Designing a minibinder against a Haloarcula cupin

The target is a cupin type-2 domain-containing protein from Haloarcula.

Target sequence: MGYHHFAVDDIEPTPDRPSVQRSISDAAGLDNAAVNVYEVAPGDDIPLAYHYHDDQEELFYVLSGTLAVETPEGTYEVDENEVFVVEPDSPQRAHNPESATESVKTIVIGAPAVDDVHPYDPE

Starting binder sequence: SLSDAELRKKLSEEFQIMVRSYRKSGKPLPSAEELISAISAGLADGKSDPREIYELYKQILKLMSN

Co-folded model of the target and the binder:
């Protein structure tokens, strides 16, 4: 049994990521889901590259800005207070375009927390 | 479990896809460039242990996860 309360801004950014990631799940020691807050400057990506998962479901809840999500079926623009959900076996690339005038802040949840990612070549 | 040859073949195929995808995405990430260089060299020499190469590849996969 355990309870955790802290400010996200007090979490140190994870090093070596394409955008600024602060991991709630790591800070709280959670094992069942990856839960991270991202700050994505114009031109930056959330994942390193276009990818899909075998079993993991991903959810993006945009707190500010507009997140662009590329998929094989087209690009979605996910605005503040909107949710984008990615099913297993669904390739995607979440990013903030270079043309954007503001950063994107989003919480991203991946469940279950498994190492099942695969790269996807969109072309 | 896979044989050395089977693992090397699978690694080479997935790594090629990863590199193409990464090159089409956002800004270069220095840590990813270092891993790509090391994995490329290991696959090219034909003598490196494919399980050691796979450990490096898992580090790139971590960067692709949320």
């Amino acid at each position: 049994m355990g309870y955790h309360h802290f400010a996200v801004d007090d979490i140190e950014p994870t090093p070596d990521r394409p955008s600024v990631q602060r991991s709630i799940s790591d800070a709280a020691g959670l094992d069942n889901a990856a839960v991270n807050v991202y700050e994505v400057a114009p031109g930056d990506d959330i994942p390193l590259a276009y990818h899909y998962h075998d079993d993991q479901e991903e959810l993006f809840y945009v707190l500010s800005g507009t997140l662009a999500v590329e998929t094989p079926e087209g690009t979605y623009e996910v605005d503040e207070n909107e949710v984008f959900v990615v099913e297993p076996d669904s390739p995607q690339r979440a990013h903030n375009p270079e043309s954007a005038t503001e950063s994107v802040k989003t919480i991203v949840i991946g469940a279950p927390a498994v190492d099942d990612v695969h790269p996807y070549d969109p072309e | 479990s896979l044989s050395d040859a089977e693992l090397r073949k699978k690694l080479s195929e997935e790594f090629q896809i990863m590199v193409r995808s990464y090159r089409k995405s956002g800004k270069p990430l220095p840590s990813a460039e270092e891993l790509i260089s090391a994995i490329s060299a290991g696959l090219a020499d034909g003598k490196s242990d494919p399980r050691e190469i796979y450990e490096l590849y898992k580090q790139i996969l971590k960067l692709m996860s949320n």

All structures and binding effects described here come from computer predictions, not from measurements.

Trial 1. The binder's glycine 26 goes to glutamine and alanine 32 to glutamine, and the design ranks far worse than the starting baseline. Gly26, in a loop, made a backbone hydrogen bond to the target's Asp45, while Ala32, in helix 2, rested against the target's Leu48. The edited binder cannot be placed reliably, so crowding at either site is only a guess.

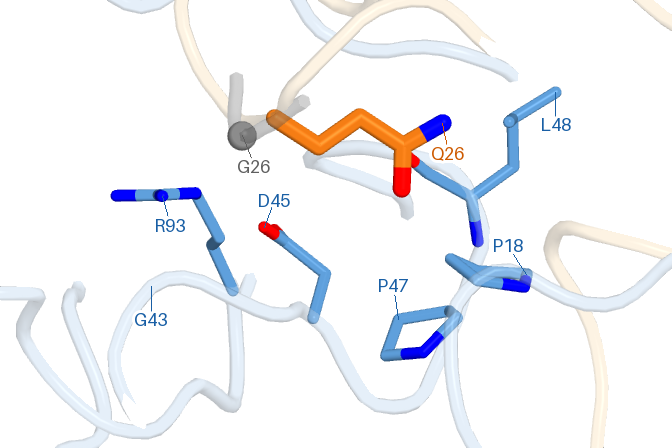
Glycine 26 to glutamine near the target's Asp45, Leu48 and Arg93, with the old side chain gray, the new one orange and target residues blue. Only one of the repeated predictions is pictured each time, with dashes for its possible hydrogen bonds; the text counts only contacts that most of the models share.

Trial 2. Changing leucine 29 to glutamine improves predicted binding, and this becomes the baseline. The loop leucine touched the target's Arg17, Pro18 and Leu48; glutamine keeps only the latter two. Meanwhile, the backbone of binder Leu63 gains a hydrogen bond to Arg17. A polar side chain may suit this partly charged surface better.

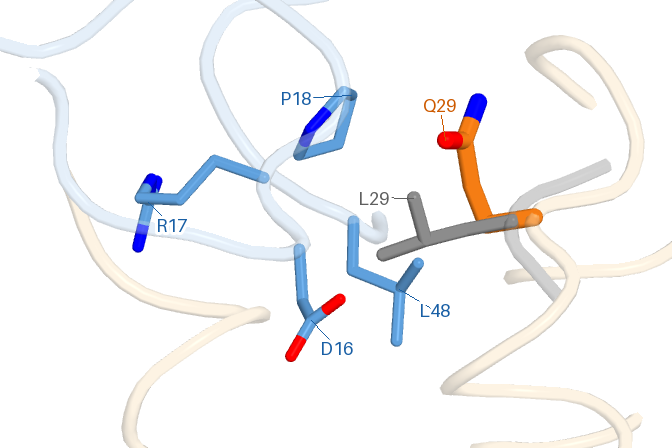
Leucine 29 to glutamine, with the target's Arg17, Pro18 and Leu48.

Trial 3. With glycine 26 to serine, predicted binding is essentially unchanged. In the baseline, the glycine only grazes the target's Asp45 and Arg93, whereas serine hydrogen-bonds to Asp45 and the backbone of Leu48. Those bonds bring no net gain, perhaps because the loop gives up some of glycine's conformational freedom. Glycine stays.

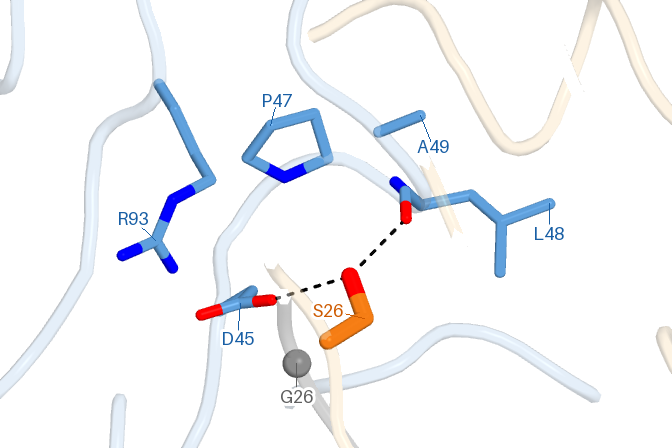
Glycine 26 to serine, with the target's Asp45, Leu48 and Arg93.

Trial 4. Methionine 18 to isoleucine, together with tyrosine 22 to asparagine, gives a far poorer predicted binder. These helix 1 residues lay against the target's Pro119 and Leu48, respectively, and without them no dependable complex emerges. Both replacements are shorter and less favorable in a helix, but their effects cannot be separated. The baseline stands.

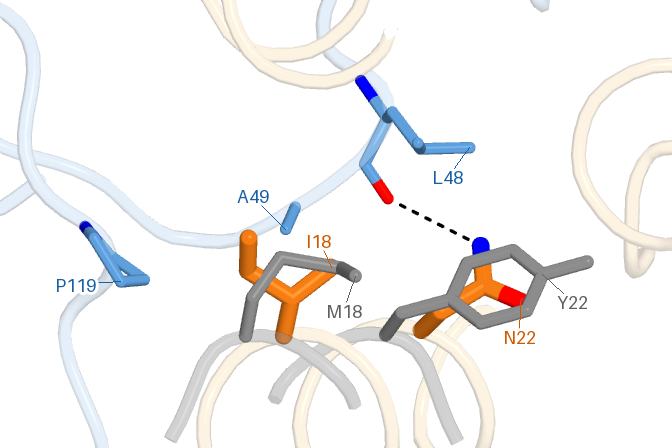
Methionine 18 to isoleucine and tyrosine 22 to asparagine, with the target's Leu48, Ala49 and Pro119.

Trial 5. Serine 25 to alanine and methionine 64 to isoleucine sharply reduce predicted binding and are discarded. At loop position 25, contact with the target's Arg93 gives way to a glancing touch on Leu48. Met64, in helix 3, reached the target's Ala49, His51, Val117, His118 and Pro119. Isoleucine keeps the backbone bond to His51 and picks up Leu48, but no longer packs against either histidine. Binder Leu63 also loses its bond to target Arg17, so the cost may be spread over several sites.

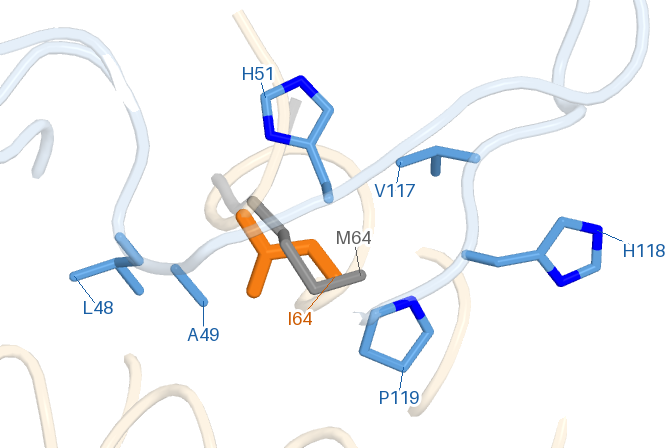
Methionine 64 to isoleucine, with the target's His51, Val117, His118 and Pro119.

Trial 6. The binder with lysine 24 to leucine and methionine 64 to phenylalanine ranks worse and is dropped. Leucine, in helix 1, touches the target's Pro122 and Glu123 but cannot make lysine's salt bridge to Asp121. Phenylalanine gains the target's Leu48 while losing Val117 and His118, and binder Glu14 also lets go of His118. A new salt bridge from binder Arg20 to Glu123 apparently does not compensate.

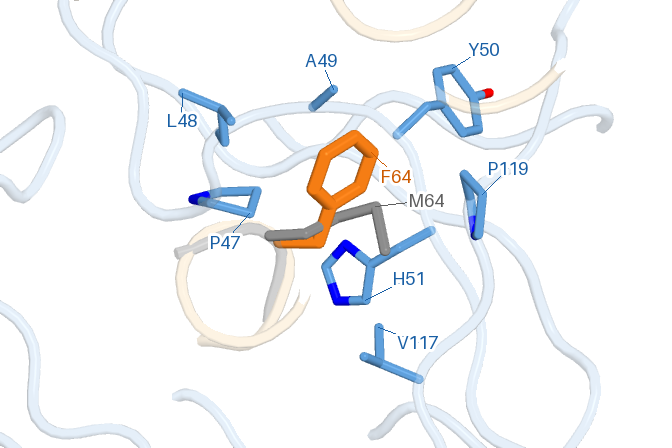
Phenylalanine replacing methionine 64, with the target's Leu48, His51, Val117 and Pro119.

Trial 7. Leucine 63 to asparagine is predicted to bind far worse, so leucine remains. This helix 3 residue packed against the target's Arg17 and Leu48 and bonded to both through its backbone. Asparagine retains the Leu48 contacts but trades Arg17 for a hydrogen bond to the backbone of Asp16. The site probably needs a hydrophobic side chain against Leu48 and the aliphatic stem of Arg17.

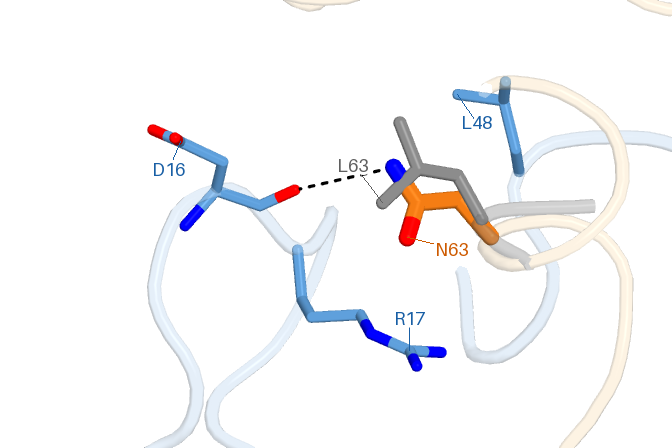
Leucine 63 to asparagine, with the target's Asp16, Arg17 and Leu48.

Trial 8. Lysine 27 to arginine, paired with alanine 32 to arginine, ranks far below the baseline and is not kept. In the loop, Arg27 preserves the salt bridge to the target's Asp44 and adds a bond to the Pro42 backbone. Arg32 reaches beyond Leu48 to the target's Asp16, Arg17 and Pro18. However, the binder's Gln29, Ser31 and Met64 each lose a contact, suggesting that the added bulk displaces its neighbors.

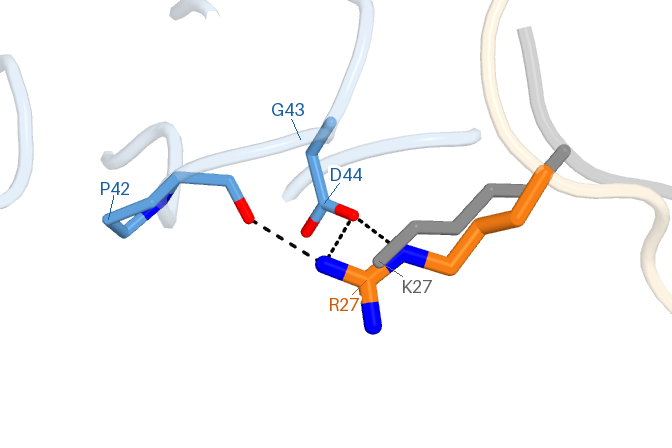
Lysine 27 to arginine, with the target's Pro42, Gly43 and Asp44.

Trial 9. Tyrosine 22 to phenylalanine makes a much poorer predicted binder, and tyrosine stays. Either ring rests on the target's Leu48, and the missing hydroxyl had no apparent partner on the target. Further along helix 1, binder Glu14 loses the target's His118 and Pro119. The helix may shift, but the local contacts do not explain so large a drop.

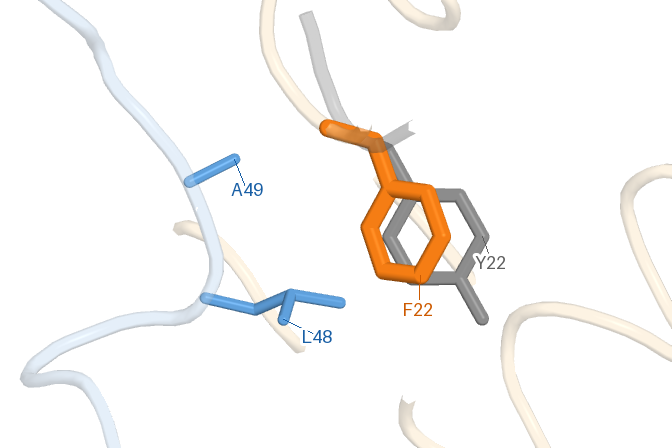
Tyrosine 22 to phenylalanine, with the target's Leu48 and Ala49.

Trial 10. After methionine 18 to leucine and serine 65 to glutamine, predicted binding is about level, and neither edit is adopted. Leucine covers the target's Pro119 as methionine did. Gln65, in the binder's tail, keeps serine's contacts with target Arg17 and Val117 and extends to His53. That gain may be offset as binder Leu63 loses its Arg17 bond and Met64 loses Val117.

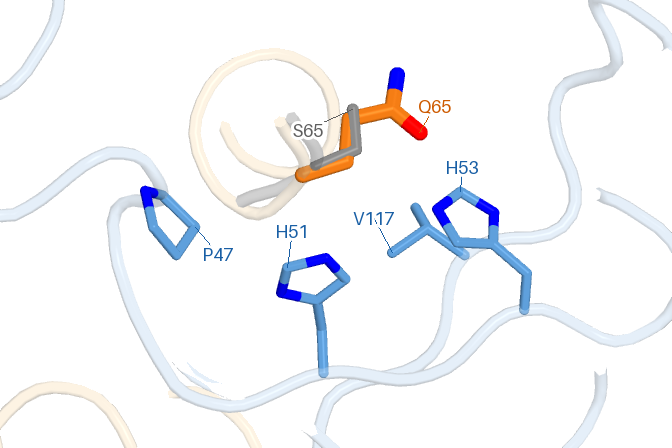
Serine 65 to glutamine, with the target's His51, His53 and Val117.

Trial 11. Methionine 18 to phenylalanine and serine 31 to aspartate yield a better predicted binder, the new baseline. Where methionine touched only the target's Pro119, the ring spans Leu48, Ala49 and Pro119. Asp31, in helix 2, gives up serine's bond to the backbone of target Asp16 and sits close to that residue's like charge. The broader hydrophobic packing is the likelier benefit, although the edits are not tested apart.

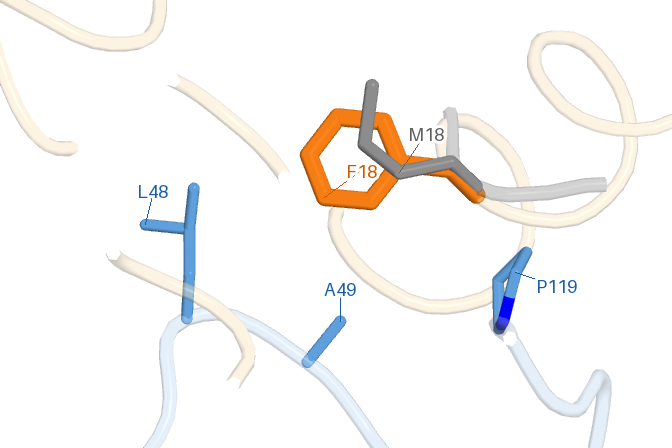
Methionine 18 to phenylalanine, with the target's Leu48, Ala49 and Pro119.

Trial 12. Methionine 64 to valine with serine 65 to asparagine ranks about the same, leaving the baseline in place. Valine holds the target's Ala49 and His51 but falls short of Val117, His118 and Pro119. Asn65 picks up Val117 and hydrogen-bonds to the target's His53, plausibly making up the loss.

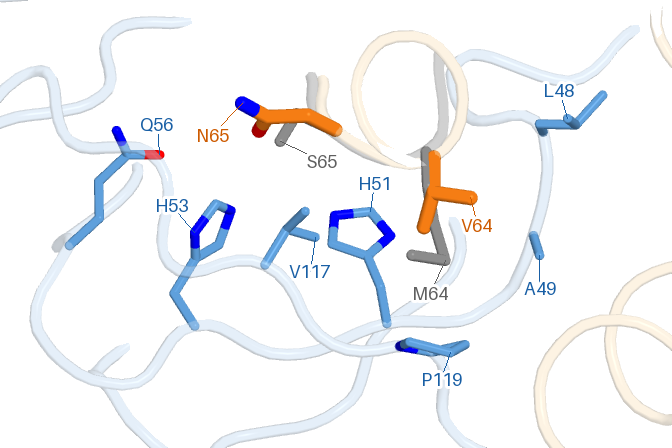
Methionine 64 to valine and serine 65 to asparagine, with the target's His51, His53 and Val117.

Trial 13. Glycine 26 to serine, now on the Phe18 and Asp31 baseline, is predicted to bind worse and is rejected. Serine again bonds to the target's Asp45, which glycine only brushes, but makes no bond to Leu48. The binder's Gln29, Ala32 and Leu63 lose contacts with target Pro18, Leu48 and Arg17, respectively. An edit that was neutral in trial 3 evidently depends on its surroundings.

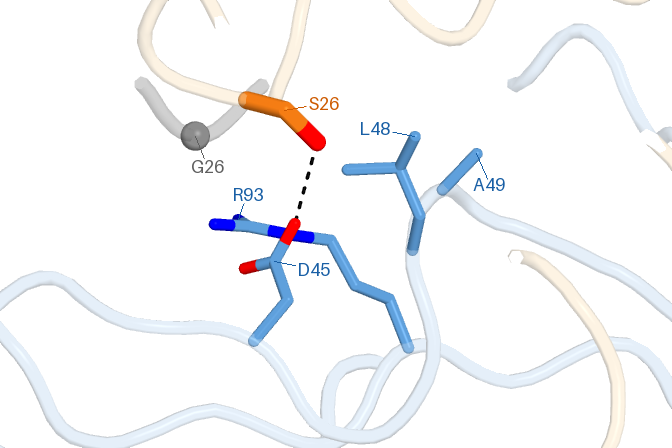
Glycine 26 to serine, with the target's Asp45, Leu48 and Arg93.

Trial 14. Tyrosine 22 to tryptophan and aspartate 31 to isoleucine leave predicted binding roughly where it was, and the baseline holds. Tryptophan still lies on the target's Leu48, and isoleucine touches Asp16 without the charge repulsion. Any relief may be cancelled elsewhere, as binder Ser21 loses its bond to the target's Tyr50 backbone and binder Lys27 its salt bridge to Asp44.

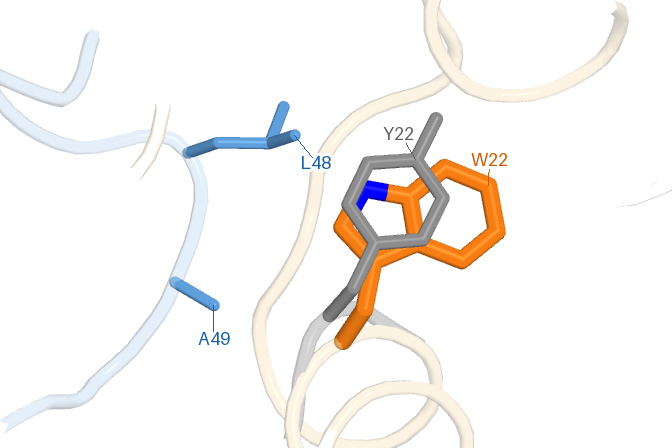
Tyrosine 22 to tryptophan, with the target's Leu48 and Ala49.

Trial 15. With serine 25 to methionine and serine 65 to glutamine, the design ranks better and becomes the baseline. Ser25 touched only the target's Arg93; the long, flexible methionine also lies across Asp45, Pro47, Leu48 and Ala49, and binder Gly26 regains its bond to Asp45. Gln65 adds the target's His53 and Val117. Since Gln65 was part of a neutral pair in trial 10, Met25 may matter more, though that is not isolated.

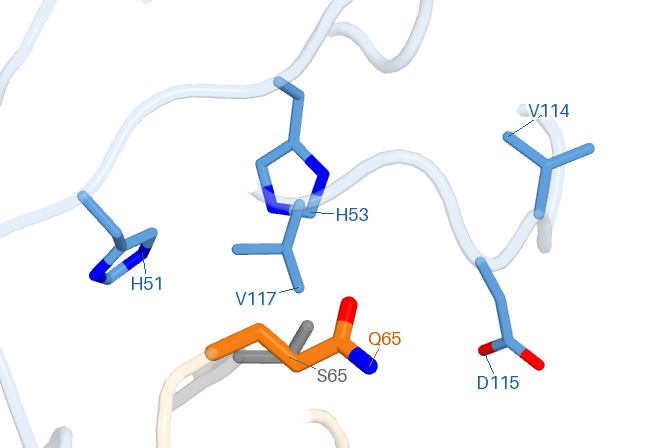
Serine 65 to glutamine, with the target's His51, His53 and Val117.

Trial 16. Predicted binding is reduced by lysine 27 to leucine with methionine 64 to leucine, and neither is carried forward. Leu27 forfeits the salt bridge to the target's Asp44 and scarcely reaches the surface. Leu64 keeps methionine's partners except target His118. The lost charge pair is a plausible cause, but binder Met25 and Gly26 also lose contacts.

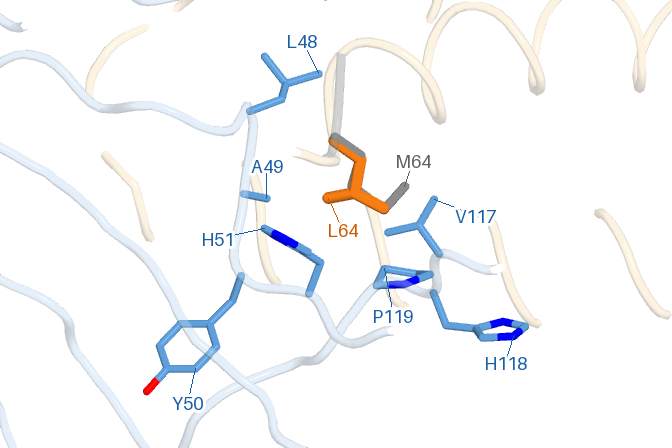
Methionine 64 to leucine, with the target's His51, Val117, His118 and Pro119.

Trial 17. Glycine 26 to tyrosine ranks far worse, and glycine is retained. The backbone bond to the target's Asp45 is replaced by packing on Asp45, Leu48 and Ala49, plus a bond to the Ala49 backbone. The ring seems to unseat its neighbors: binder Ser21 loses target Tyr50, Lys24 loses Pro122, and Met25 loses Asp45.

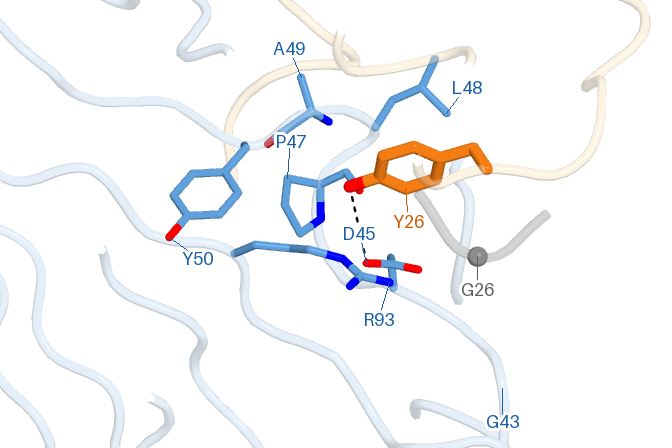
Glycine 26 to tyrosine, with the target's Asp45, Leu48, Ala49 and Tyr50.

Trial 18. Lysine 27 to arginine and glutamine 29 to leucine give a poorer predicted binder, so the baseline is kept. Arginine maintains the salt bridge to the target's Asp44. Leu29 touches target Pro18 but misses Leu48, which binder Met25 also loses. This agrees with the preference for glutamine in trial 2, although arginine may contribute.

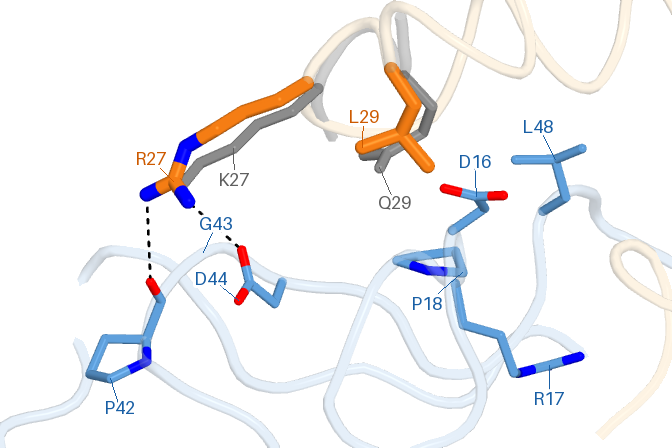
Lysine 27 to arginine and glutamine 29 to leucine, with the target's Pro18, Asp44 and Leu48.

The best design is the one from trial 15, carrying Phe18, Met25, Gln29, Asp31 and Gln65. It is predicted to bind far better than the starting design, and its interface is modelled with confidence.

Final binder sequence: SLSDAELRKKLSEEFQIFVRSYRKMGKPQPDAEELISAISAGLADGKSDPREIYELYKQILKLMQN

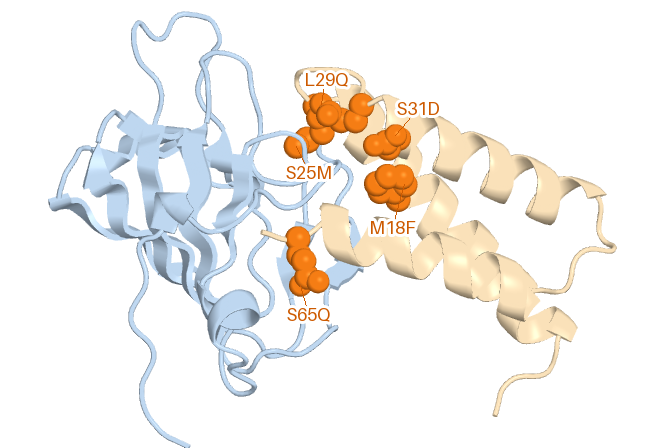
The final complex, with the target pale blue, the binder pale orange and side chains that differ from the start as orange spheres.

The predictions favor hydrophobic cover around the target's Leu48, Ala49 and Pro119. On the binder, that means an aromatic ring at 18, methionine's reach at 25, leucine at 63 and a small residue at 32. Position 22 favors tyrosine over phenylalanine, with tryptophan tolerated in one pairing. Met64 spans the target's His51 and Val117 to Pro119, and no replacement tried comes with a gain.

Around this core, the favored binder has Lys24 and Lys27 facing the target's Asp121 and Asp44, glutamine at 29, and a polar amide at 65 reaching the target's His53. Position 31 appears permissive, while 26 is best left as glycine. The predictions argue against bulk at 26, a polar residue at 63 and, less certainly, long side chains at 32 or loss of either lysine's charge. New contacts seem to help little when they unseat existing ones.